# Fitting a two-helix minibinder to a Myroides transcriptional regulator

A phenylalanine sits at the middle of this binding site, in a helical stretch near the C terminus of a helix-turn-helix transcriptional regulator from Myroides. Our starting design, a 63-residue minibinder, lays two helices across it. A computational model supplies the structures and judges each change in binding, so nothing here is measured.

Target sequence: MKRDLILYVKNMVCPRCITLVQQELLKLEVKVKVVRLGEVELENSITQPMNNEIKERLSQVGFEVLDDAKQIVVEQVKTKIITYVQQKHLSHLNLSDYLASTSSMSYARIARLFVAHTSLTIEKYYILQRIEKVKELISYCELSLEEIAQQLHYKDVSHMSKQFKKTVGIPPSLYRKNQRFERKFLDHIIT

Starting binder: QKTLEEKFEKFFKNFEQKFEIFLKMIANGKSEKKISDHREFLKAMYKIFLKMRKELKEEKKNQ

Computed backbone of the complex, before any changes:
């Protein structure tokens, strides 16, 4: 793809980030084909002065436009892992096959590059992203811990709980109890 | 020796109990002075709760 048509953006890792970037580009009257996690696809080539203004405006709201090819690959791996965790239909693929199938690089090269730039293995980053999703699902108060473990493809609740405790410092049952208490407490103390 | 997790869980149980006492004070119509004093005590416990939670997160990050 031509560089002028795709901007690679660090820190654009959530749907709210997509909305914020869309709003900033609209203010600049830049014609955008699509904004997705980590990427802005433009309808037309832009001038270098407009490119510089886009970089400056996005930087002011916390988003960095990337020019380094190795950084771009690493950021793409992060967004792919986040998507893999969020998309139930991707569970039939293992993570390494998923990452390899969406890239021109081998998994081994992707893994080495990821460690070199993040100081984390892909496996560790994946564990962290699954745990963040567990926290989110707990906050909805809609699913049991067993259902959450199943949805996120843990072997069982015990496996999820061990990994959660290792990462967060407390079991998911205590985490849920703390969160419910904190909401009730703040409701009564602030008013 | 108790782990940081065990200390946190014990602290949280005590914090829950103190909050339930506060709610009962409101329901039983205790004086505004007593309710206000307990509210300030609970705010101090909440600061400790936040500090311990941050310490638990930092301990696991270093492992």
């Amino acid at each position: 793809m031509k560089r002028d048509l795709i901007l690679y953006v660090k820190n654009m890792v959530c749907p709210r980030c997509i909305t914020l970037v869309q709003q900033e580009l609209l203010k600049l009257e830049v014609k955008v084909k699509v904004v997705r996690l980590g990427e802005v696809e433009l309808e037309n080539s832009i001038t270098q002065p407009m490119n510089n203004e886009i970089k400056e405006r996005l930087s002011q709201v916390g988003f960095e436009v990337l020019d380094d090819a190795k950084q771009i690959v690493v950021e793409q791996v992060k967004t792919k892992i986040i998507t893999y965790v969020q998309q139930k239909h991707l569970s039939h693929l293992n993570l390494s096959d998923y990452l390899a199938s969406t890239s021109s690089m081998s998994y081994a090269r992707i893994a080495r590059l990821f460690v070199a730039h993040t100081s984390l293995t892909i496996e560790k980053y994946y564990i962290l992203q699954r745990i963040e999703k567990v926290k989110e699902l707990i906050s909805y108060c809609e699913l049991s811990l067993e259902e959450i473990a199943q949805q996120l493809h843990y072997k069982d609740v015990s496996h999820m709980s061990k990994q959660f405790k290792k990462t967060v410092g407390i079991p998911p049952s205590l985490y849920r109890k703390n969160q419910r208490f904190e909401r009730k407490f703040l409701d009564h103390i602030i008013t | 020796q108790k782990t940081l997790e065990e200390k946190f869980e014990k602290f949280f149980k005590n914090f829950e109990q103190k909050f339930e006492i506060f709610l009962k004070m409101i329901a039983n119509g205790k004086s505004e002075k007593k309710i206000s004093d307990h509210r300030e005590f609970l705010k101090a416990m909440y600061k400790i709760f936040l500090k311990m939670r941050k310490e638990l997160k930092e301990e696991k990050k270093n492992q």

That central residue is the target's Phe181, and the site runs from Lys165 to Ile189. The binder's first helix meets Phe181 with Phe12, Phe15, Glu16 and Phe19. Its second helix reaches target Glu182 with Tyr46 and Arg53, then continues toward the loop formed by Gly169, Ile170 and Pro171. All edits are in the binder, and each mutant is compared with the parent sequence, meaning the best design up to that point.

## F19S, L42W and L50R

Predicted affinity decreases sharply with F19S, L42W and L50R. In the parent sequence, Phe19 lies against target Phe181, Lys184, Phe185 and His188, Leu42 touches Phe185 and Ile189, and Leu50 grazes Glu182. The mutant cannot be placed reliably. Serine could leave a cavity and tryptophan could crowd its neighbors, but the edits cannot be separated.

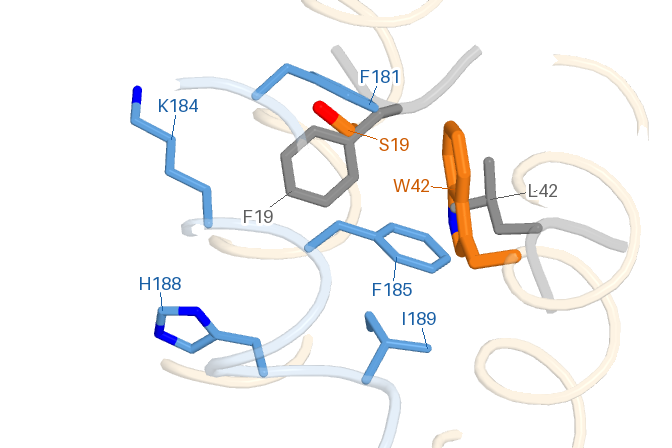
F19S and L42W near target Phe181, Phe185 and Ile189, with old side chains gray, new ones orange and target residues blue. Throughout, dashed lines are the polar contacts of just the one model drawn; the text counts only contacts that most of the models share.

## Y46F, F49E and R53Y

Together, Y46F, F49E and R53Y are predicted to weaken binding greatly, and no trustworthy complex emerges. These second-helix edits remove both the hydroxyl and the positive charge that pair with target Glu182. They also put an acid nearby, replacing a ring that rests on Asn178. Leaving the glutamate without partners is a plausible cause.

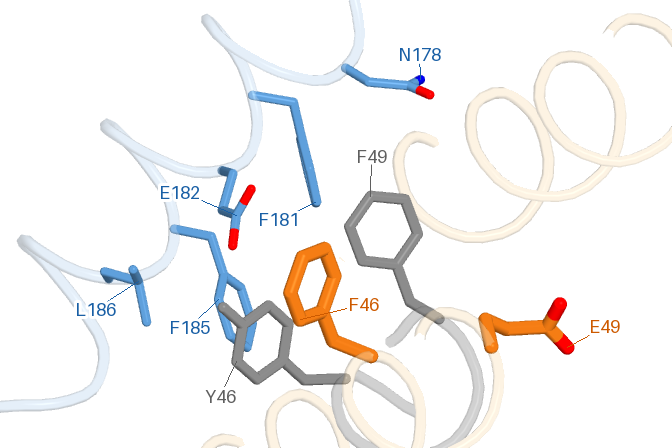
Y46F and F49E laid onto the earlier design's pose, near target Asn178, Glu182 and Phe185.

## F12A, E16K and L56M

The mutant carrying F12A, E16K and L56M shows a large decrease in predicted affinity. Phe12 normally spans target Leu174, Lys177, Asn178 and Phe181, Glu16 leans on Phe181, and Leu56 just brushes the loop. The new binding mode is uncertain, but alanine cannot cover that surface, and Lys16 may be repelled by Lys177.

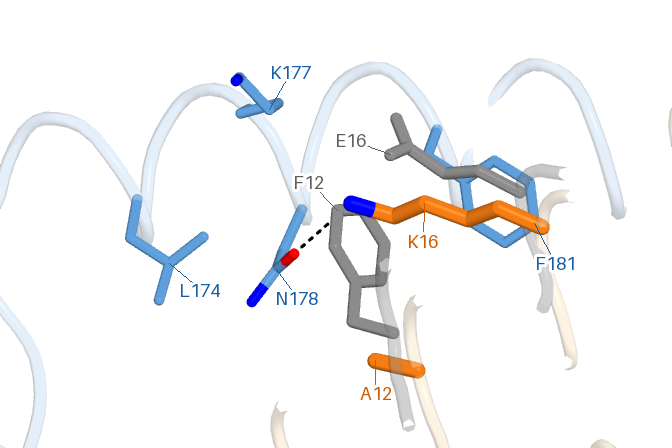
F12A and E16K beside target Leu174, Lys177, Asn178 and Phe181.

## R53K

R53K leaves predicted affinity essentially unchanged. Lysine makes the same salt bridge to target Glu182 as arginine, suggesting that either long, positive side chain serves here. The parent sequence keeps Arg53.

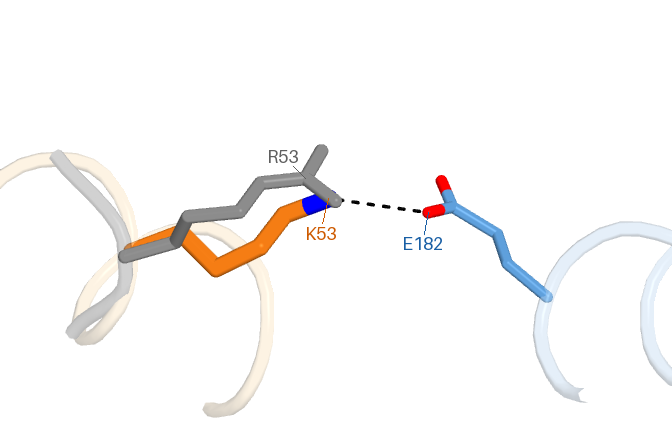
R53K beside target Glu182.

## F22L

With F22L, predicted binding holds about steady. The first-helix ring sits against target Ile189, whereas the shorter leucine hardly reaches it. This peripheral contact seems to contribute little, and the edit is not kept.

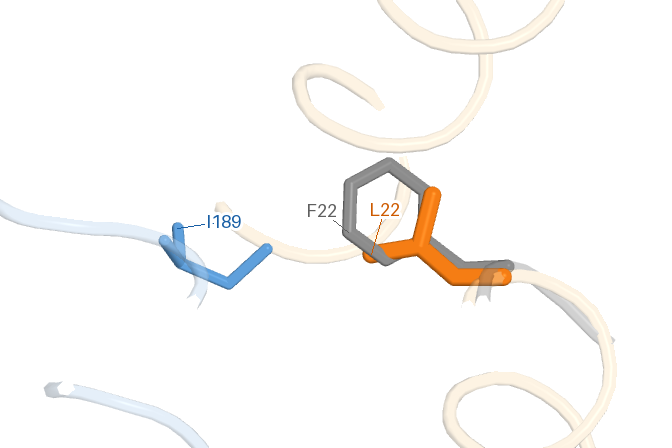
F22L beside target Ile189.

## F12W

F12W is predicted to weaken binding. Tryptophan touches the same target residues as phenylalanine, Leu174, Lys177, Asn178 and Phe181, while distant binder Lys60 loses its contact with Lys166. The local contacts do not explain the decline, though the larger ring may shift the helices slightly. Phe12 stays.

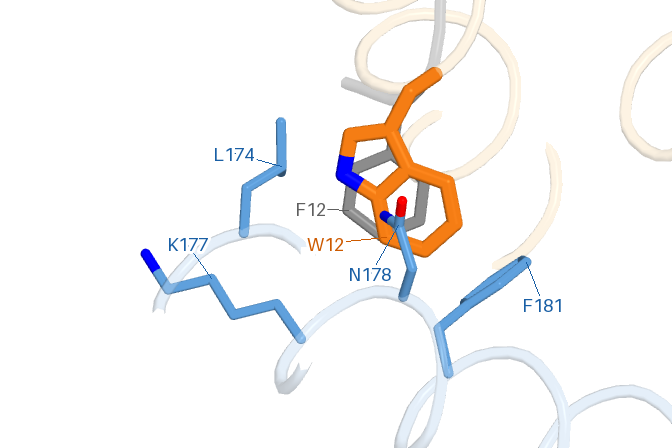
F12W among target Leu174, Lys177, Asn178 and Phe181.

## K60A

Predicted affinity increases with K60A. Near the end of the second helix, lysine lies against target Lys166, Thr167 and Gly169; alanine retains only Lys166. Meanwhile binder Leu56 settles onto Gly169, and Lys57 onto Val168. Removing a bulky positive group beside target lysines probably lets this end seat better. This mutant becomes the parent sequence.

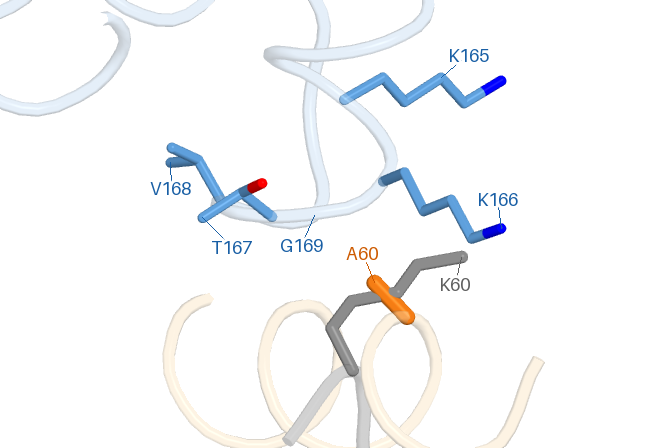
K60A beside the target stretch from Lys165 to Gly169.

## I48T, F49Y and K57M

Combining I48T, F49Y and K57M makes little difference to predicted affinity. Position 48 has no lasting target contact with either side chain, and Met57 only skims Thr167 to Gly169, where lysine rested on Val168. Tyr49 gains a hydrogen bond to target Glu182 and binder Arg53 reaches Ile170, but Tyr46 lets go of Glu182. Gains and losses apparently cancel, and the parent sequence stands.

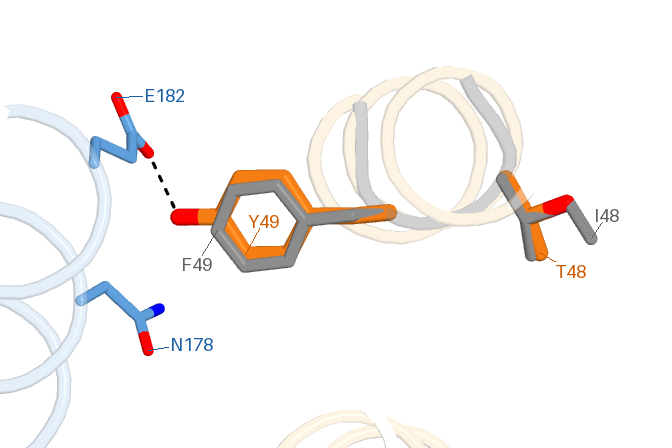
F49Y and I48T, with target Asn178 and Glu182.

## F49Y

On its own, F49Y is also predicted to leave binding much as it is. The added hydroxyl hydrogen-bonds to target Asn178 and Glu182, and binder Arg53 again touches Ile170. Tyr46 once more loses Glu182, so the two tyrosines appear to compete for one carboxylate. Phe49 remains.

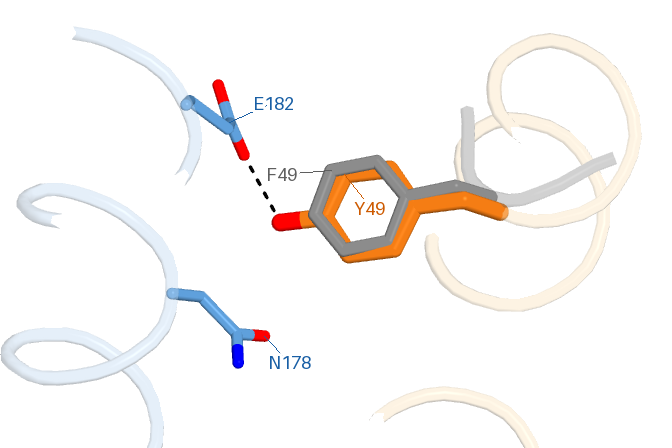
F49Y beside target Asn178 and Glu182.

## F8M, F12N and E16M

A steep decrease in predicted affinity follows F8M, F12N and E16M. In the parent sequence, Phe8 covers target Ile170, Leu174 and Asn178, while Phe12 and Glu16 meet Phe181. The mutant finds no convincing position on the target. Trading two rings for a flexible methionine and a small, polar asparagine probably strips too much from the first helix's hydrophobic face.

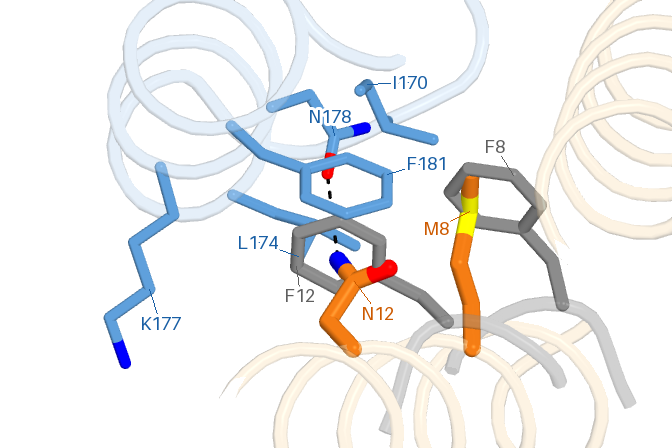
F12N and F8M near target Ile170, Leu174, Asn178 and Phe181.

## F22Y

F22Y has no appreciable effect on predicted binding. Tyrosine keeps the ring's contact with target Ile189, although binder Leu42 loses its own. Position 22 again looks tolerant, with nothing gained by changing it, so phenylalanine stays.

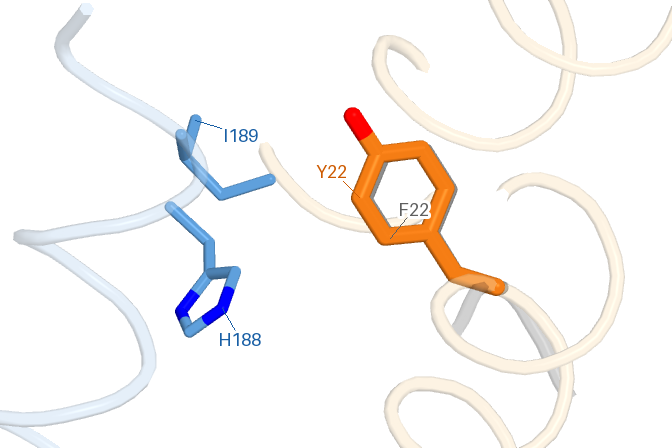
F22Y near target His188 and Ile189.

## E5L, L56V and K57M

The edits E5L, L56V and K57M are predicted to strengthen binding. Position 5, early in the first helix, gives up a salt bridge with target Lys165 to rest on Ile170 and Pro171. Val56 keeps leucine's contacts with Gly169 and Ile170, and Met57 extends from Val168 to Ile170 and Tyr175. Elsewhere, binder Glu16 gains a salt bridge to Lys177, Glu20 loses one to Lys184, and Ala60 slips off Lys166.

The likely benefit is nonpolar cover for the loop from both helices. No edit can take sole credit, and K57M brought no gain in its earlier combination. All three enter the parent sequence.

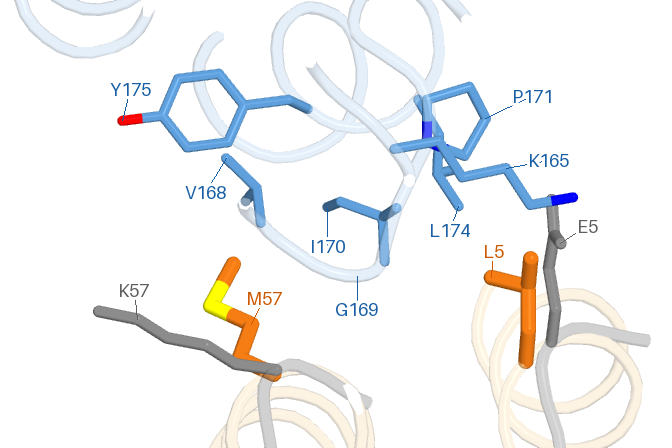
K57M and E5L around target Lys165, Val168, Ile170, Pro171 and Tyr175.

## F12W, R39H and V56E

With F12W, R39H and V56E, predicted affinity decreases drastically and the binder's placement becomes unreliable. Trp12 is already unfavorable alone. Histidine shortens the side chain that reaches target Ile189, and glutamate brings a charge to valine's nonpolar spot against Gly169 and Ile170. Each could contribute.

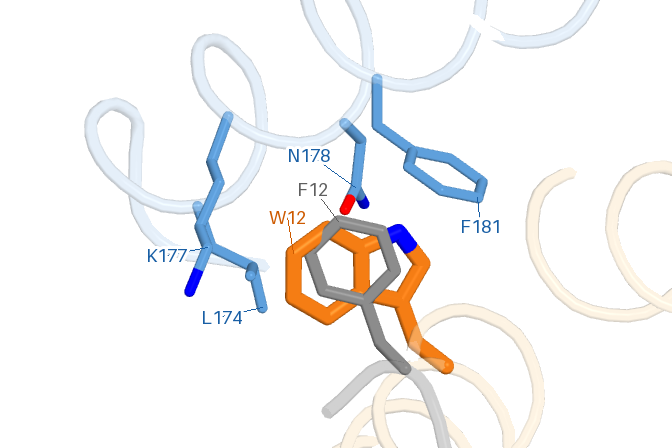
F12W with target Leu174, Lys177, Asn178 and Phe181.

## F12L, E16M and V56I

F12L, E16M and V56I are predicted to weaken binding severely. Leu12 keeps target Asn178 and Phe181 but no longer reaches Leu174 or Lys177. Met16 touches Lys177 and Phe181, yet cannot form the salt bridge. Ile56 preserves valine's contacts, while binder Met57 loses Val168 and Ile170, and Phe8 loses Asn178. Even these hydrophobic replacements seem to loosen the fit in several places.

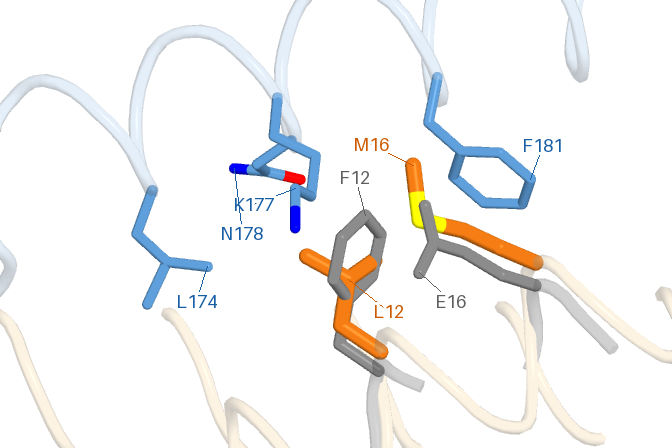
F12L and E16M beside target Leu174, Lys177 and Phe181.

## F8H, F22M and A60Y

Predicted affinity decreases for the mutant with F8H, F22M and A60Y. His8 hydrogen-bonds to target Asn178 but abandons the packing on Ile170 and Leu174. Met22 still touches Ile189. Tyr60 lies against Lys165, Lys166 and Gly169, and binder Val56 loses Gly169. Since position 22 tolerates other edits, the likelier causes are lost nonpolar cover at 8 and renewed bulk at 60.

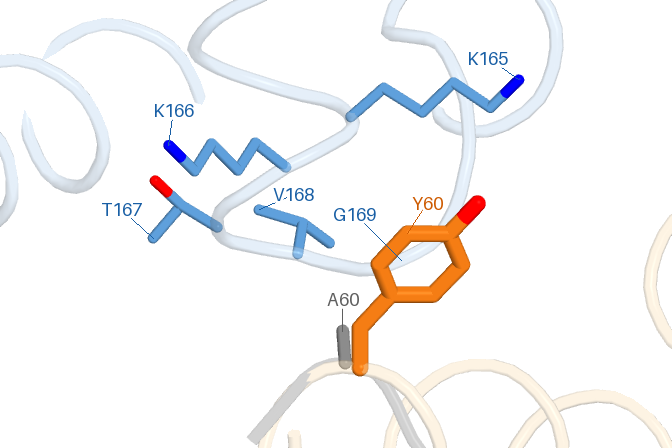
A60Y beside the target stretch from Lys165 to Gly169.

## L5F, E20K and V56H

Introducing L5F, E20K and V56H is predicted to weaken binding substantially. Phe5 adds target Leu174 to leucine's contacts, but binder Phe8 loses that same residue. His56 stays on the loop and hydrogen-bonds to the Gly169 backbone, while Met57 comes away from Val168 and Ile170. Position 20 goes from grazing Lys184 to no stable contact. The larger rings may simply displace useful neighbors.

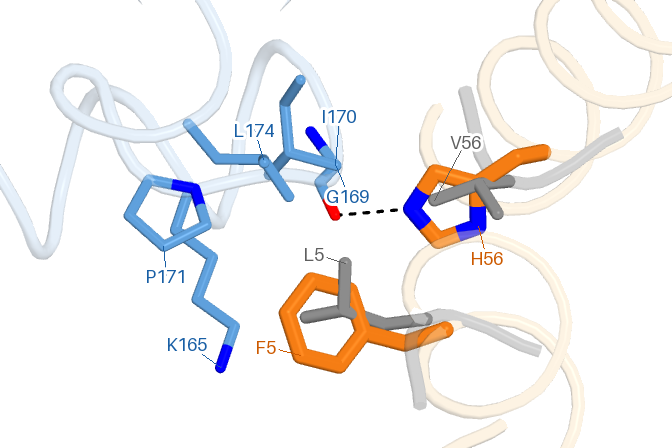
L5F and V56H near target Gly169, Ile170, Pro171 and Leu174.

## R39L

R39L alone causes a large decrease in predicted affinity, leaving the model unsure where the binder sits. Arg39, in the second helix, has only target Ile189 as a partner, and leucine would ordinarily suit such a neighbor. That contact does not explain the result. Arginine's length or charge may matter, so it stays.

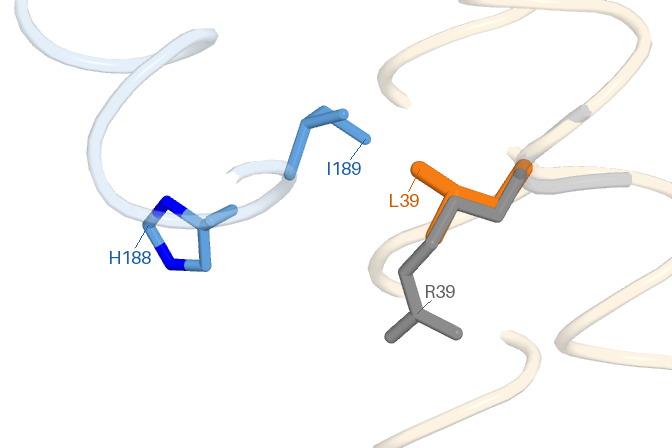
R39L laid onto the earlier design's pose, near target His188 and Ile189.

## Y46R, F49Y and R53Q

The combination of Y46R, F49Y and R53Q is predicted to weaken binding. Arg46 takes over the salt bridge to target Glu182 and keeps Phe185, but loses tyrosine's packing on Leu186. Tyr49 stays on Asn178, which Gln53 only brushes, and binder Glu20 regains its bridge to Lys184. With F49Y neutral earlier, I suspect that one arginine cannot replace both the ring at 46 and the charge at 53.

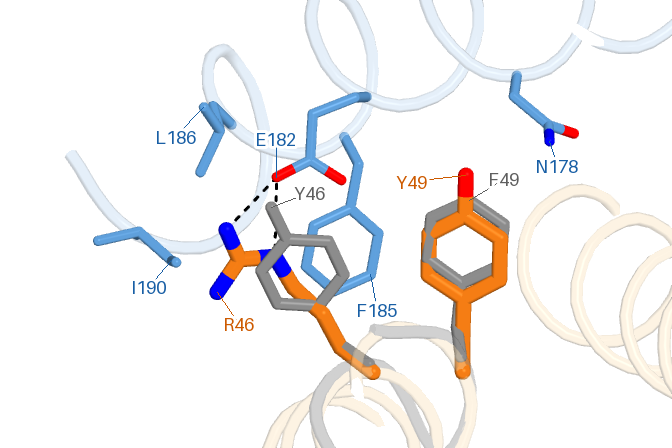
Y46R and F49Y near target Asn178, Glu182, Phe185 and Leu186.

## The final design

The best design carries E5L, L56V, K57M and K60A. Its interface is modelled with confidence, and it is predicted to bind far more strongly than the starting design.

Final binder: QKTLLEKFEKFFKNFEQKFEIFLKMIANGKSEKKISDHREFLKAMYKIFLKMRKEVMEEAKNQ

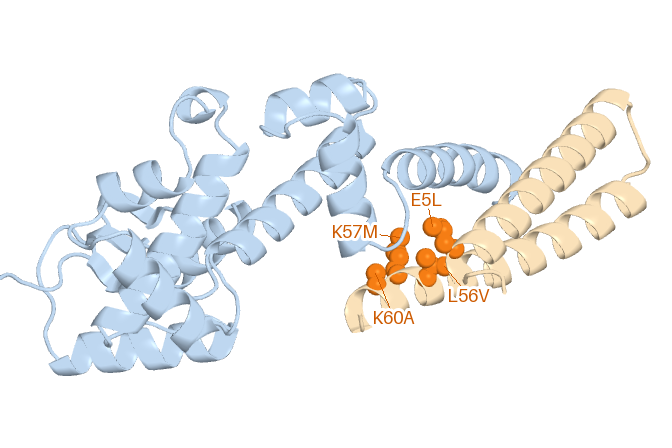
The final complex, with the target pale blue, the binder pale orange and side chains that differ from the start as orange spheres.

## What this target wants

The predictions favor an aromatic face on the first helix, with binder Phe8, Phe12, Phe15 and Phe19 covering the target from Ile170 through Phe181 to His188. Position 12 appears particular about shape: tryptophan fares worse alone, and every combination with a smaller residue there does badly. Position 22 accepts leucine or tyrosine. Glu16 complements target Lys177, though its contribution is never isolated.

On the second helix, the predictions favor keeping Tyr46 against target Glu182, Phe185 and Leu186, with arginine or lysine at 53 to pair with the acid. Another hydroxyl at 49 adds nothing. Leu42 covers Phe185 and Ile189, and Arg39 is best retained despite its modest contact.

The predicted gains come around the target's Val168 to Pro171, from the nonpolar set of Leu5, Val56 and Met57 and from a small alanine at 60. Avoid bulk or charge against that loop, thinning the aromatic face, and trading nonpolar packing for an extra hydrogen bond.